# Side-chain replacements in a minibinder against a reverse transcriptase domain-containing protein

The target is a reverse transcriptase domain-containing protein from Pseudomonadota, and the sequence used may cover only one domain. Its site combines exposed strand edges, a hydrophobic patch, and neighboring helices and loops rich in aromatic and basic residues.

Target sequence: MTLDGLEAAVDASVTPMARTRRKCKVNVNRYADDFVVTGVSRDILENNVLPAIKQFMAVRGLELSKEKTRITHIDEGFDFLGQNVRKHGGKLLIKPAAKSEKALLEKVRGIVKKNWTATQTNLILQLNPVIRGWGMYHRHVVSKSRFTSIDAQVWRLLWRWALRRHPSKGTAWVRQKYFHTEGNRTWVFAAQTKVNGLTQRLRLFRTATIPIVRHVKIRGKANPFDPAWMSYFARRRTATVSD

Starting binder: DEEPEYVLTFDSDDTELAFFDAFENFFIALDGDGDFDSGFSSKKREEVERFFRNFIDILDYLIDFLQ

Predicted structure:
Amino acid sequence: MTLDGLEAAVDASVTPMARTRRKCKVNVNRYADDFVVTGVSRDILENNVLPAIKQFMAVRGLELSKEKTRITHIDEGFDFLGQNVRKHGGKLLIKPAAKSEKALLEKVRGIVKKNWTATQTNLILQLNPVIRGWGMYHRHVVSKSRFTSIDAQVWRLLWRWALRRHPSKGTAWVRQKYFHTEGNRTWVFAAQTKVNGLTQRLRLFRTATIPIVRHVKIRGKANPFDPAWMSYFARRRTATVSD
Amino acid sequence: DEEPEYVLTFDSDDTELAFFDAFENFFIALDGDGDFDSGFSSKKREEVERFFRNFIDILDYLIDFLQ
């Protein structure tokens, strides 16, 4: 809301170079108060665009945080909206940002620590929405190995939780109490519970079970700035479209 | 012309942390029962996902077109 007009201010910062506009192309992408400006050089972004953004925000009583504002080369990569985007070999590689994975694991750790005396059912009910929500948000950018890594780290926390509850029992007893074998899978963290009066097995959600829908490169002639291509790009923005 | 090689990013905690924290709370309610109408949380997540995919499409175009 408060950054309406940012795009025009950025465009104006490079307008004095009209006859070289192609050499000074910038593109602004904004979601809420977060934004990315692409440019052909650090100089244009640092000396033209950034001052214009600072002035735009200052007029509105806002200050641009130095800690959260970065100019990076696209080969180095950047974080935006919980994802990391990097160019490698002419292609965009996209993955969950490291801080997003860290935030998930810190949240899970906090839940586990606050619930060391809770039933297994209550713990799973608190964990599953967090883990599933994160996994569903990142399914378009994550590799299978990232999901597997997250699931393994969550399992480590739950193993420690289970052991802490039973200091006088052997590890085999603790494993048998909280973990089950289901087909080829061992160590399934699960509890019996009642849902609407029916006994059901409530399992810890594993992100590895989420089907991954990777970014499909746009068609070679597609142009997101050309109205003739508008429906093509609109279809790509839905969760159910594959191209 | 040259492809865009540099990116100026402002990536605040406001949108991402609010999304993560607030939607975690809403996702907790949704995951417990598929009947709960939390359209705001689900809609917000889908909105961010659509925006991000559109952003990547634009970036894809820019690095291919301006080579």

The 67-residue binder pairs its first strand with the target's strands and lays two helices across the adjoining surface. All structures and outcomes here come from computational modelling of the interface, not from measurement. Each step is compared with the current lead, initially the starting design.

## F10L, F55Y and I56R

Replacing F10, F55 and I56 together leaves predicted affinity about the same. On the binder's strand, L10 retains the backbone pairing with target F35 and the packing against L64. In the second helix, Y55 leaves the target's F78 and F80 for Y137 and H140 and hydrogen-bonds to Q83, while R56 trades target V85 and I94 for H140 and the R214 backbone. The pose shifts, and the new polar contacts may offset the lost hydrophobic ones.

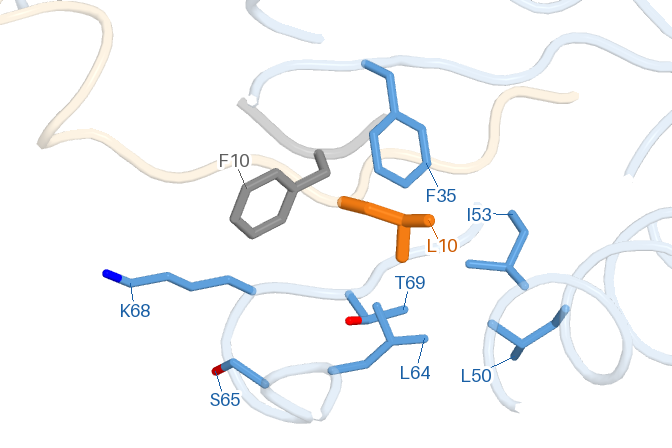
F10L near target F35, L64 and K68, with the old side chain gray, the new one orange and target residues blue. In every panel, a dashed line is a polar contact in that particular model; only those that persist from model to model count as bonds in the text.

## F19M, E49Q and L59Q

The combination of F19M, E49Q and L59Q has no clear effect on predicted binding. In a shifted pose, M19 in the first helix keeps target Y137 and adds Y31. In the second helix, Q49 moves from target H140 to F225, and Q59 exchanges packing on F78 and L92 for a hydrogen bond to Q83.

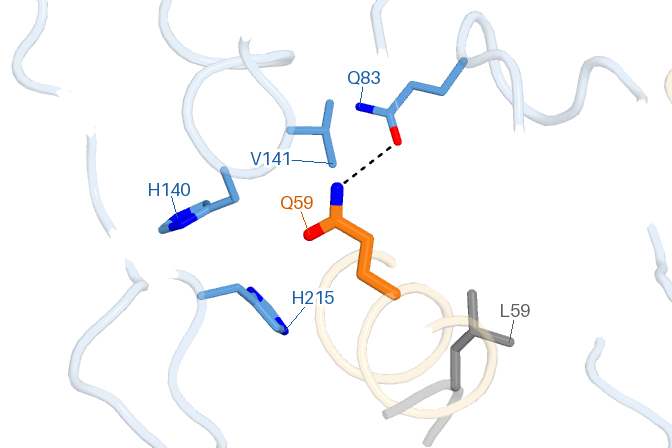
L59Q near target Q83, H140 and V141, with the old binder laid onto the new pose.

## E5Q and T15I

With E5Q and T15I, the design ranks level with the current lead. Strand residue Q5 loses the hydrogen bond to target H73 but preserves the backbone bonds to G39 and I74, which need no particular side chain. In the first helix, I15 adds target D34 to the existing Y31 and L81 contacts, and the pose shifts.

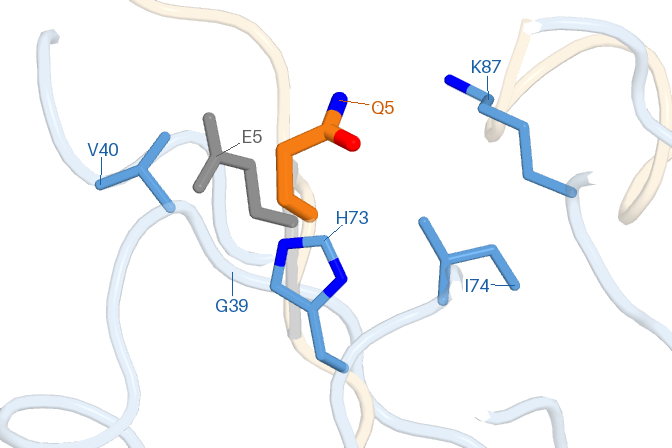
E5Q beside target G39, H73 and I74.

## F52L and D57Y

Together, F52L and D57Y are computed to be neutral. Binder F52 in the second helix packs among target L81, V85, I94 and V141, whereas L52, in a shifted pose, only grazes M136, Y137 and R139. Y57 gives up the salt bridge to target R236 and rests on P224. These losses carry no evident cost, suggesting that the helix's starting placement is not essential.

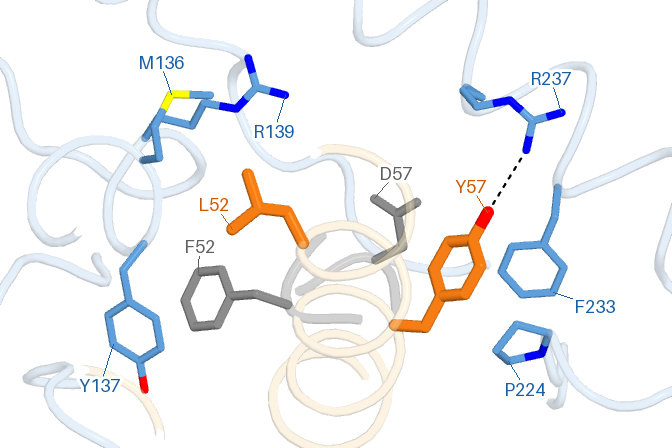
F52L and D57Y near target Y137, R139 and P224, with the old binder laid onto the new pose.

## D60E

Lengthening the acidic side chain with D60E yields neither a predicted gain nor a loss. As the pose shifts, this second-helix residue switches its salt bridge from target K217 to R236 and its hydrogen bond from H215 to H140, apparently an even exchange. The starting design remains the current lead.

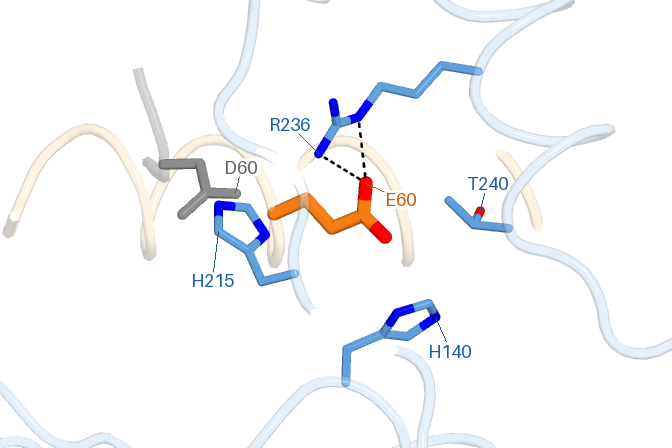
D60E near target H140, H215 and R236, with the old binder laid onto the new pose.

## L8W

L8W is predicted to impair binding. Binder L8 pairs with the backbone of target V37 and fits its side chain among L45, L50 and I71. The tryptophan variant cannot be placed reliably on the target, plausibly because its rigid double ring is too large for this pocket.

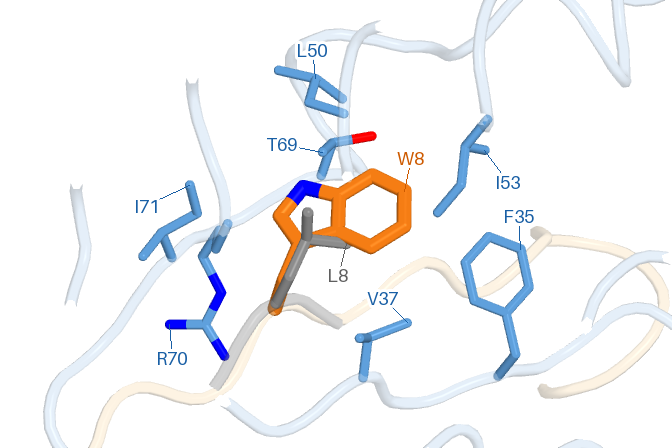
L8W among target V37, L50 and I71.

## F55K

Predicted affinity increases with F55K. In the second helix, F55 lies against target N29, V36, F78 and F80. The pose shifts, and K55 instead lies along target Y137 and hydrogen-bonds to its backbone and to H140. A flexible chain ending in a hydrogen-bond donor seems to suit this polar spot, although the wider rearrangement may also contribute. This variant becomes the current lead.

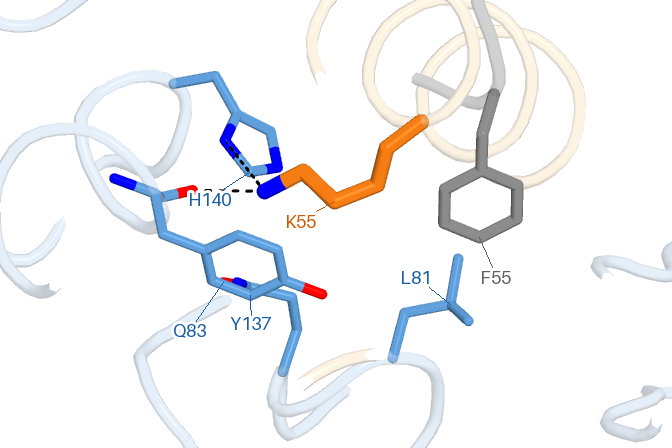
F55K near target Y137 and H140, with the old binder laid onto the new pose.

## E3R

The charge reversal E3R leaves the ranking essentially unchanged. In the current lead, E3 in the binder's N-terminal loop only brushes target K25 and V40. R3 approaches the like-charged target K87, but an exposed loop can probably accommodate that repulsion.

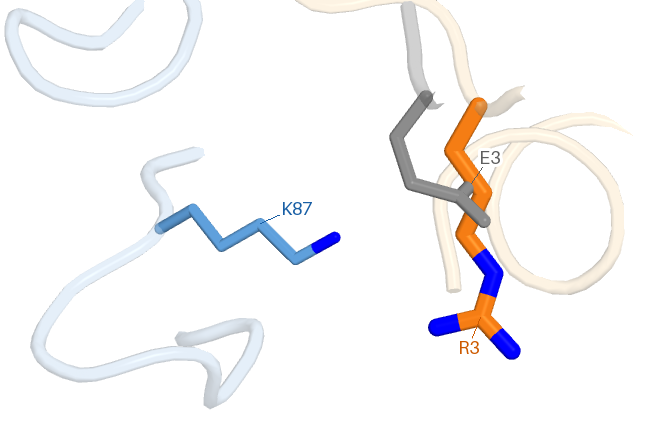
E3R beside target K87.

## N54A

N54A produces a predicted gain and is carried forward. Both side chains pack against target Y31 from the second helix. Alanine favors helix formation and spares a polar amide from lying against the ring, either of which could help. Elsewhere, binder E5 gains a hydrogen bond to target H73.

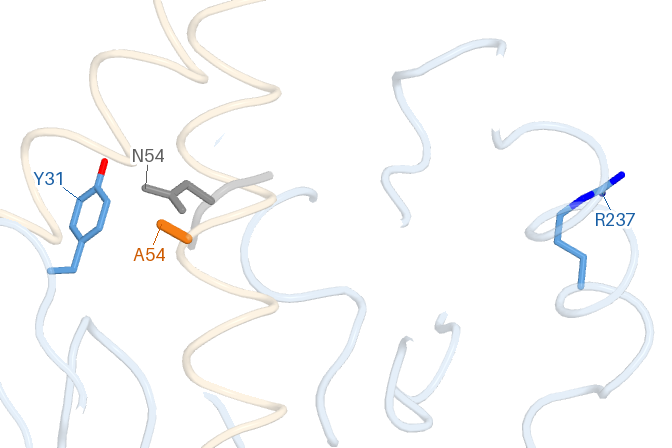
N54A with target Y31 and R237.

## V7A

The design ranks lower with V7A. Strand position 7 keeps its backbone bond to target T72 and its contact with F78, so the local contacts do not explain the result. Farther away, binder S12 loses a backbone bond to target K68, and E16 loses contact with L81.

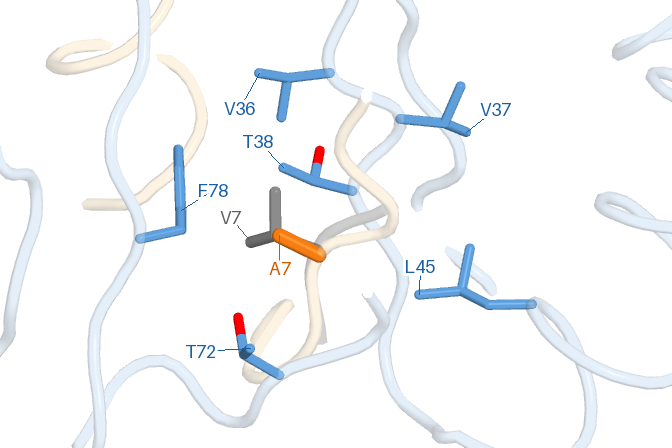
V7A near target V36, T72 and F78.

## L8Y and L62A

Pairing L8Y with L62A is computed to be unfavorable. Y8 keeps the backbone bond to target V37 but leaves L45 and spreads toward F35, I53 and T69. In the second helix, A62 contacts target I94 in place of F78. The pose shifts, and binder D11 and S12 lose hydrogen bonds to the target. Crowding at position 8 would agree with the tryptophan result, but L62A may share the cost.

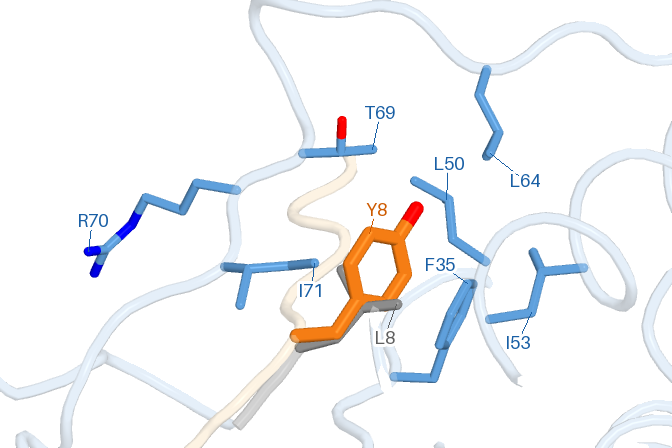
L8Y among target F35, L50, I53 and I71.

## I58L

I58L makes no appreciable difference to predicted affinity. This second-helix position stays on target F80 while exchanging L81 for N29. The two similarly sized aliphatic side chains appear to cover the patch equally well.

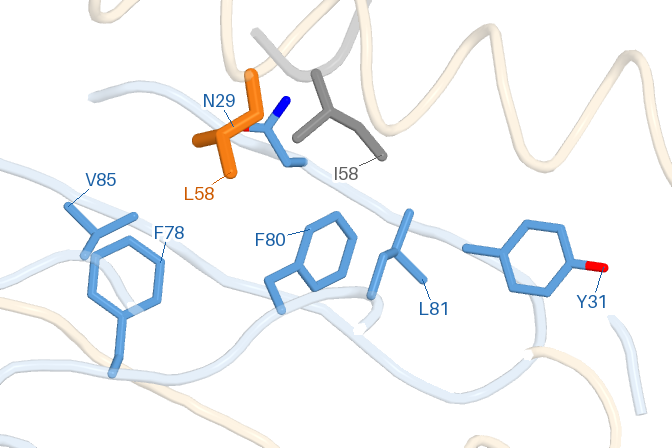
I58L near target N29, F80 and L81.

## D60R

A predicted loss follows D60R. In the current lead, binder D60 hydrogen-bonds to target H215 and the I218 backbone and lies against K217, whereas R60 retains only packing on H215. Since glutamate was tolerated in the starting design, this basic part of the target probably prefers an acidic partner.

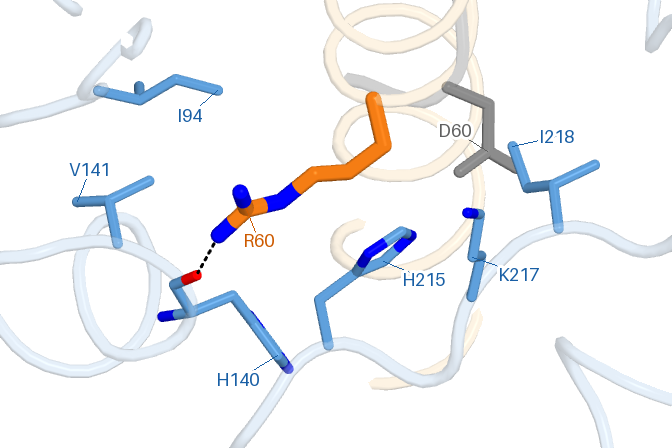
D60R near target H215, K217 and I218.

## D1P

Predicted affinity decreases with D1P. The binder's terminal D1 has only a glancing contact with target K25, and P1 has no persistent partner. Binder Y61 also loses its hydrogen bond to the target's N27 backbone and its packing on V28 and V36, but the link to so distant a replacement is unclear.

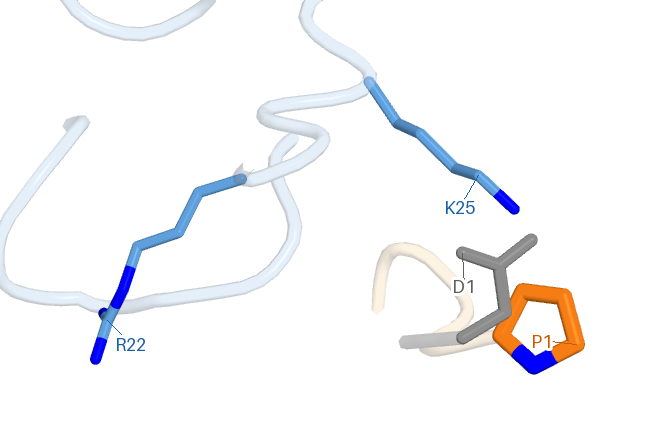
D1P near target R22 and K25.

## R53K and F65Q

R53K and F65Q are jointly predicted to improve binding, and the variant becomes the current lead. Binder R53 only skims target K221 and N223, and K53 makes no lasting contact. Near the end of the second helix, F65 simply rests on target N27, while Q65 hydrogen-bonds to N27 and T38. Matching an amide to these polar residues is a plausible explanation, though neither replacement is tested alone.

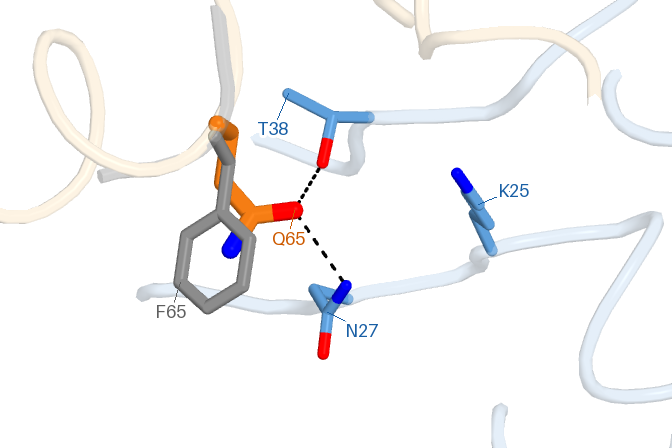
F65Q beside target K25, N27 and T38.

## F27Y

Adding a hydroxyl through F27Y is neutral in the prediction. The ring, in the binder's first helix, still covers target P129, R132, G133 and M136 but loses F233. The hydroxyl finds no hydrogen-bond partner on the target and seems to add little.

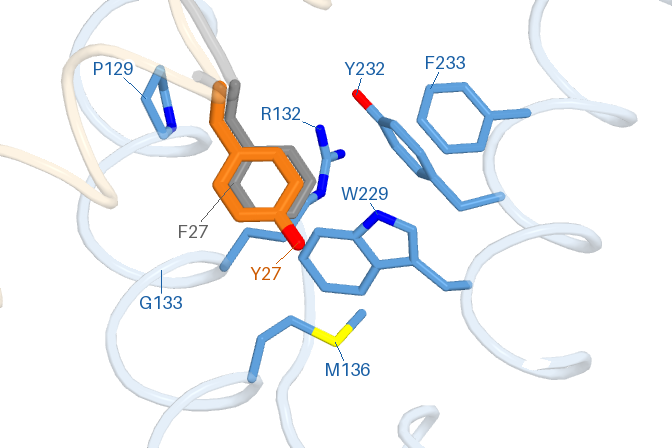
F27Y against target P129, R132, G133 and M136.

## V7A, F52D and L66I

The design carrying V7A, F52D and L66I ranks higher and takes over as the current lead. Binder A7 retains its contacts with target T72 and F78, and I66 reproduces the leucine's packing on T38, I74, F78 and L92. Position 52 changes most, trading aromatic packing on target H140, N223 and P224 for a salt bridge to R139 and contact with F225. That charge pairing may drive the predicted gain, especially as V7A alone ranked lower on an earlier lead, but its effect is not isolated.

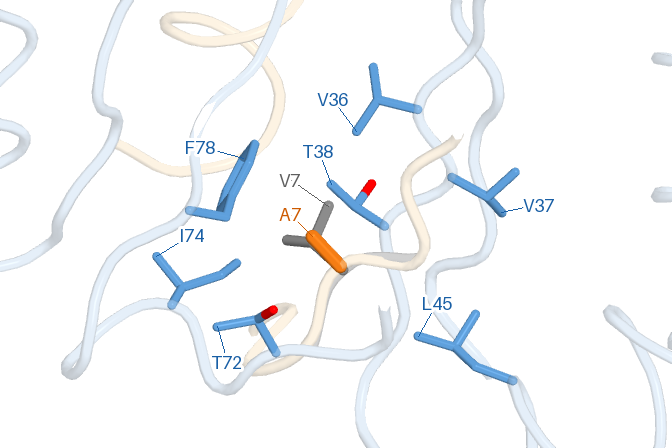
V7A near target T38, T72 and F78.

## A7R, F26H and R45K

Combining A7R, F26H and R45K causes a large predicted loss. R7 keeps the strand pairing but brings a long, charged side chain against target V36, I74 and F78. In the first helix, H26 loses the phenylalanine's packing on target F225 and M230, and in the second, K45 loses the arginine's salt bridge to D226. Any of these could contribute, and none is kept.

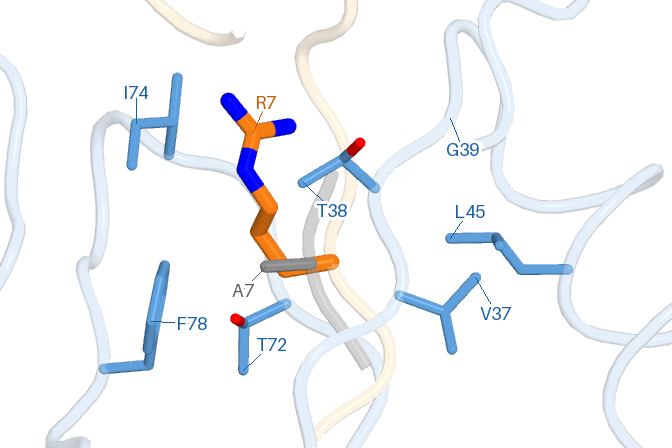
A7R among target T38, I74 and F78.

## The final design

The best design carries V7A, F52D, R53K, N54A, F55K, F65Q and L66I. It ranks far higher than the starting design, and its interface is predicted with confidence.

Final binder: DEEPEYALTFDSDDTELAFFDAFENFFIALDGDGDFDSGFSSKKREEVERFDKAKIDILDYLIDQIQ

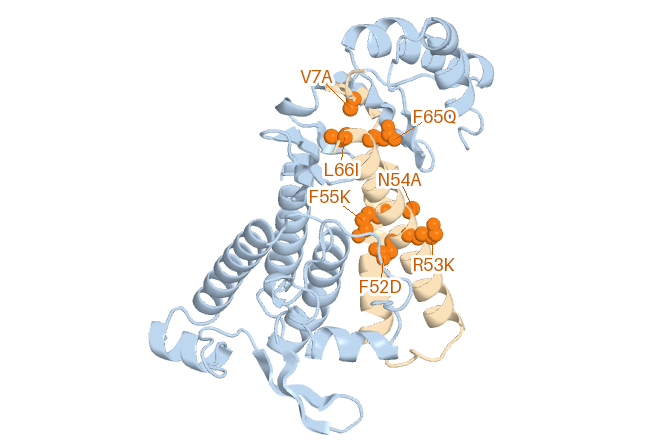
The final complex, with the target pale blue, the binder pale orange and side chains that differ from the start shown as orange spheres.

## What the predictions favor

The predictions favor a binder strand, positions 5 to 10, paired with the target backbone along F35 to G39 and R70 to I74. Leucine at binder position 8 suits the pocket formed by target L45, L50 and I71, and both designs with a bulky aromatic there rank lower. Position 7 carries valine or alanine in the successive leads, with the preference apparently depending on context.

The first helix supplies aromatic packing: binder F19, F20, F23 and F27 cover the target between P129 and H138, and F26 reaches F225 and M230. In the second helix, aliphatic side chains at 58, 59, 62 and 66 meet the target's hydrophobic patch around F78, F80, L92 and I94, while alanine at 54 suits target Y31.

Polar parts of the site appear to need complementary partners. The clearest case is lysine at binder position 55, facing the target's Y137 backbone and H140. Aspartate at 52 near target R139, glutamine at 65 near N27 and arginine at 45 near D226 fit the same pattern, although their support comes from combined replacements.

The predictions argue against arginine at binder position 60, proline at position 1, and the combination of a charge at position 7 with lost contacts to target F225, D226 and M230.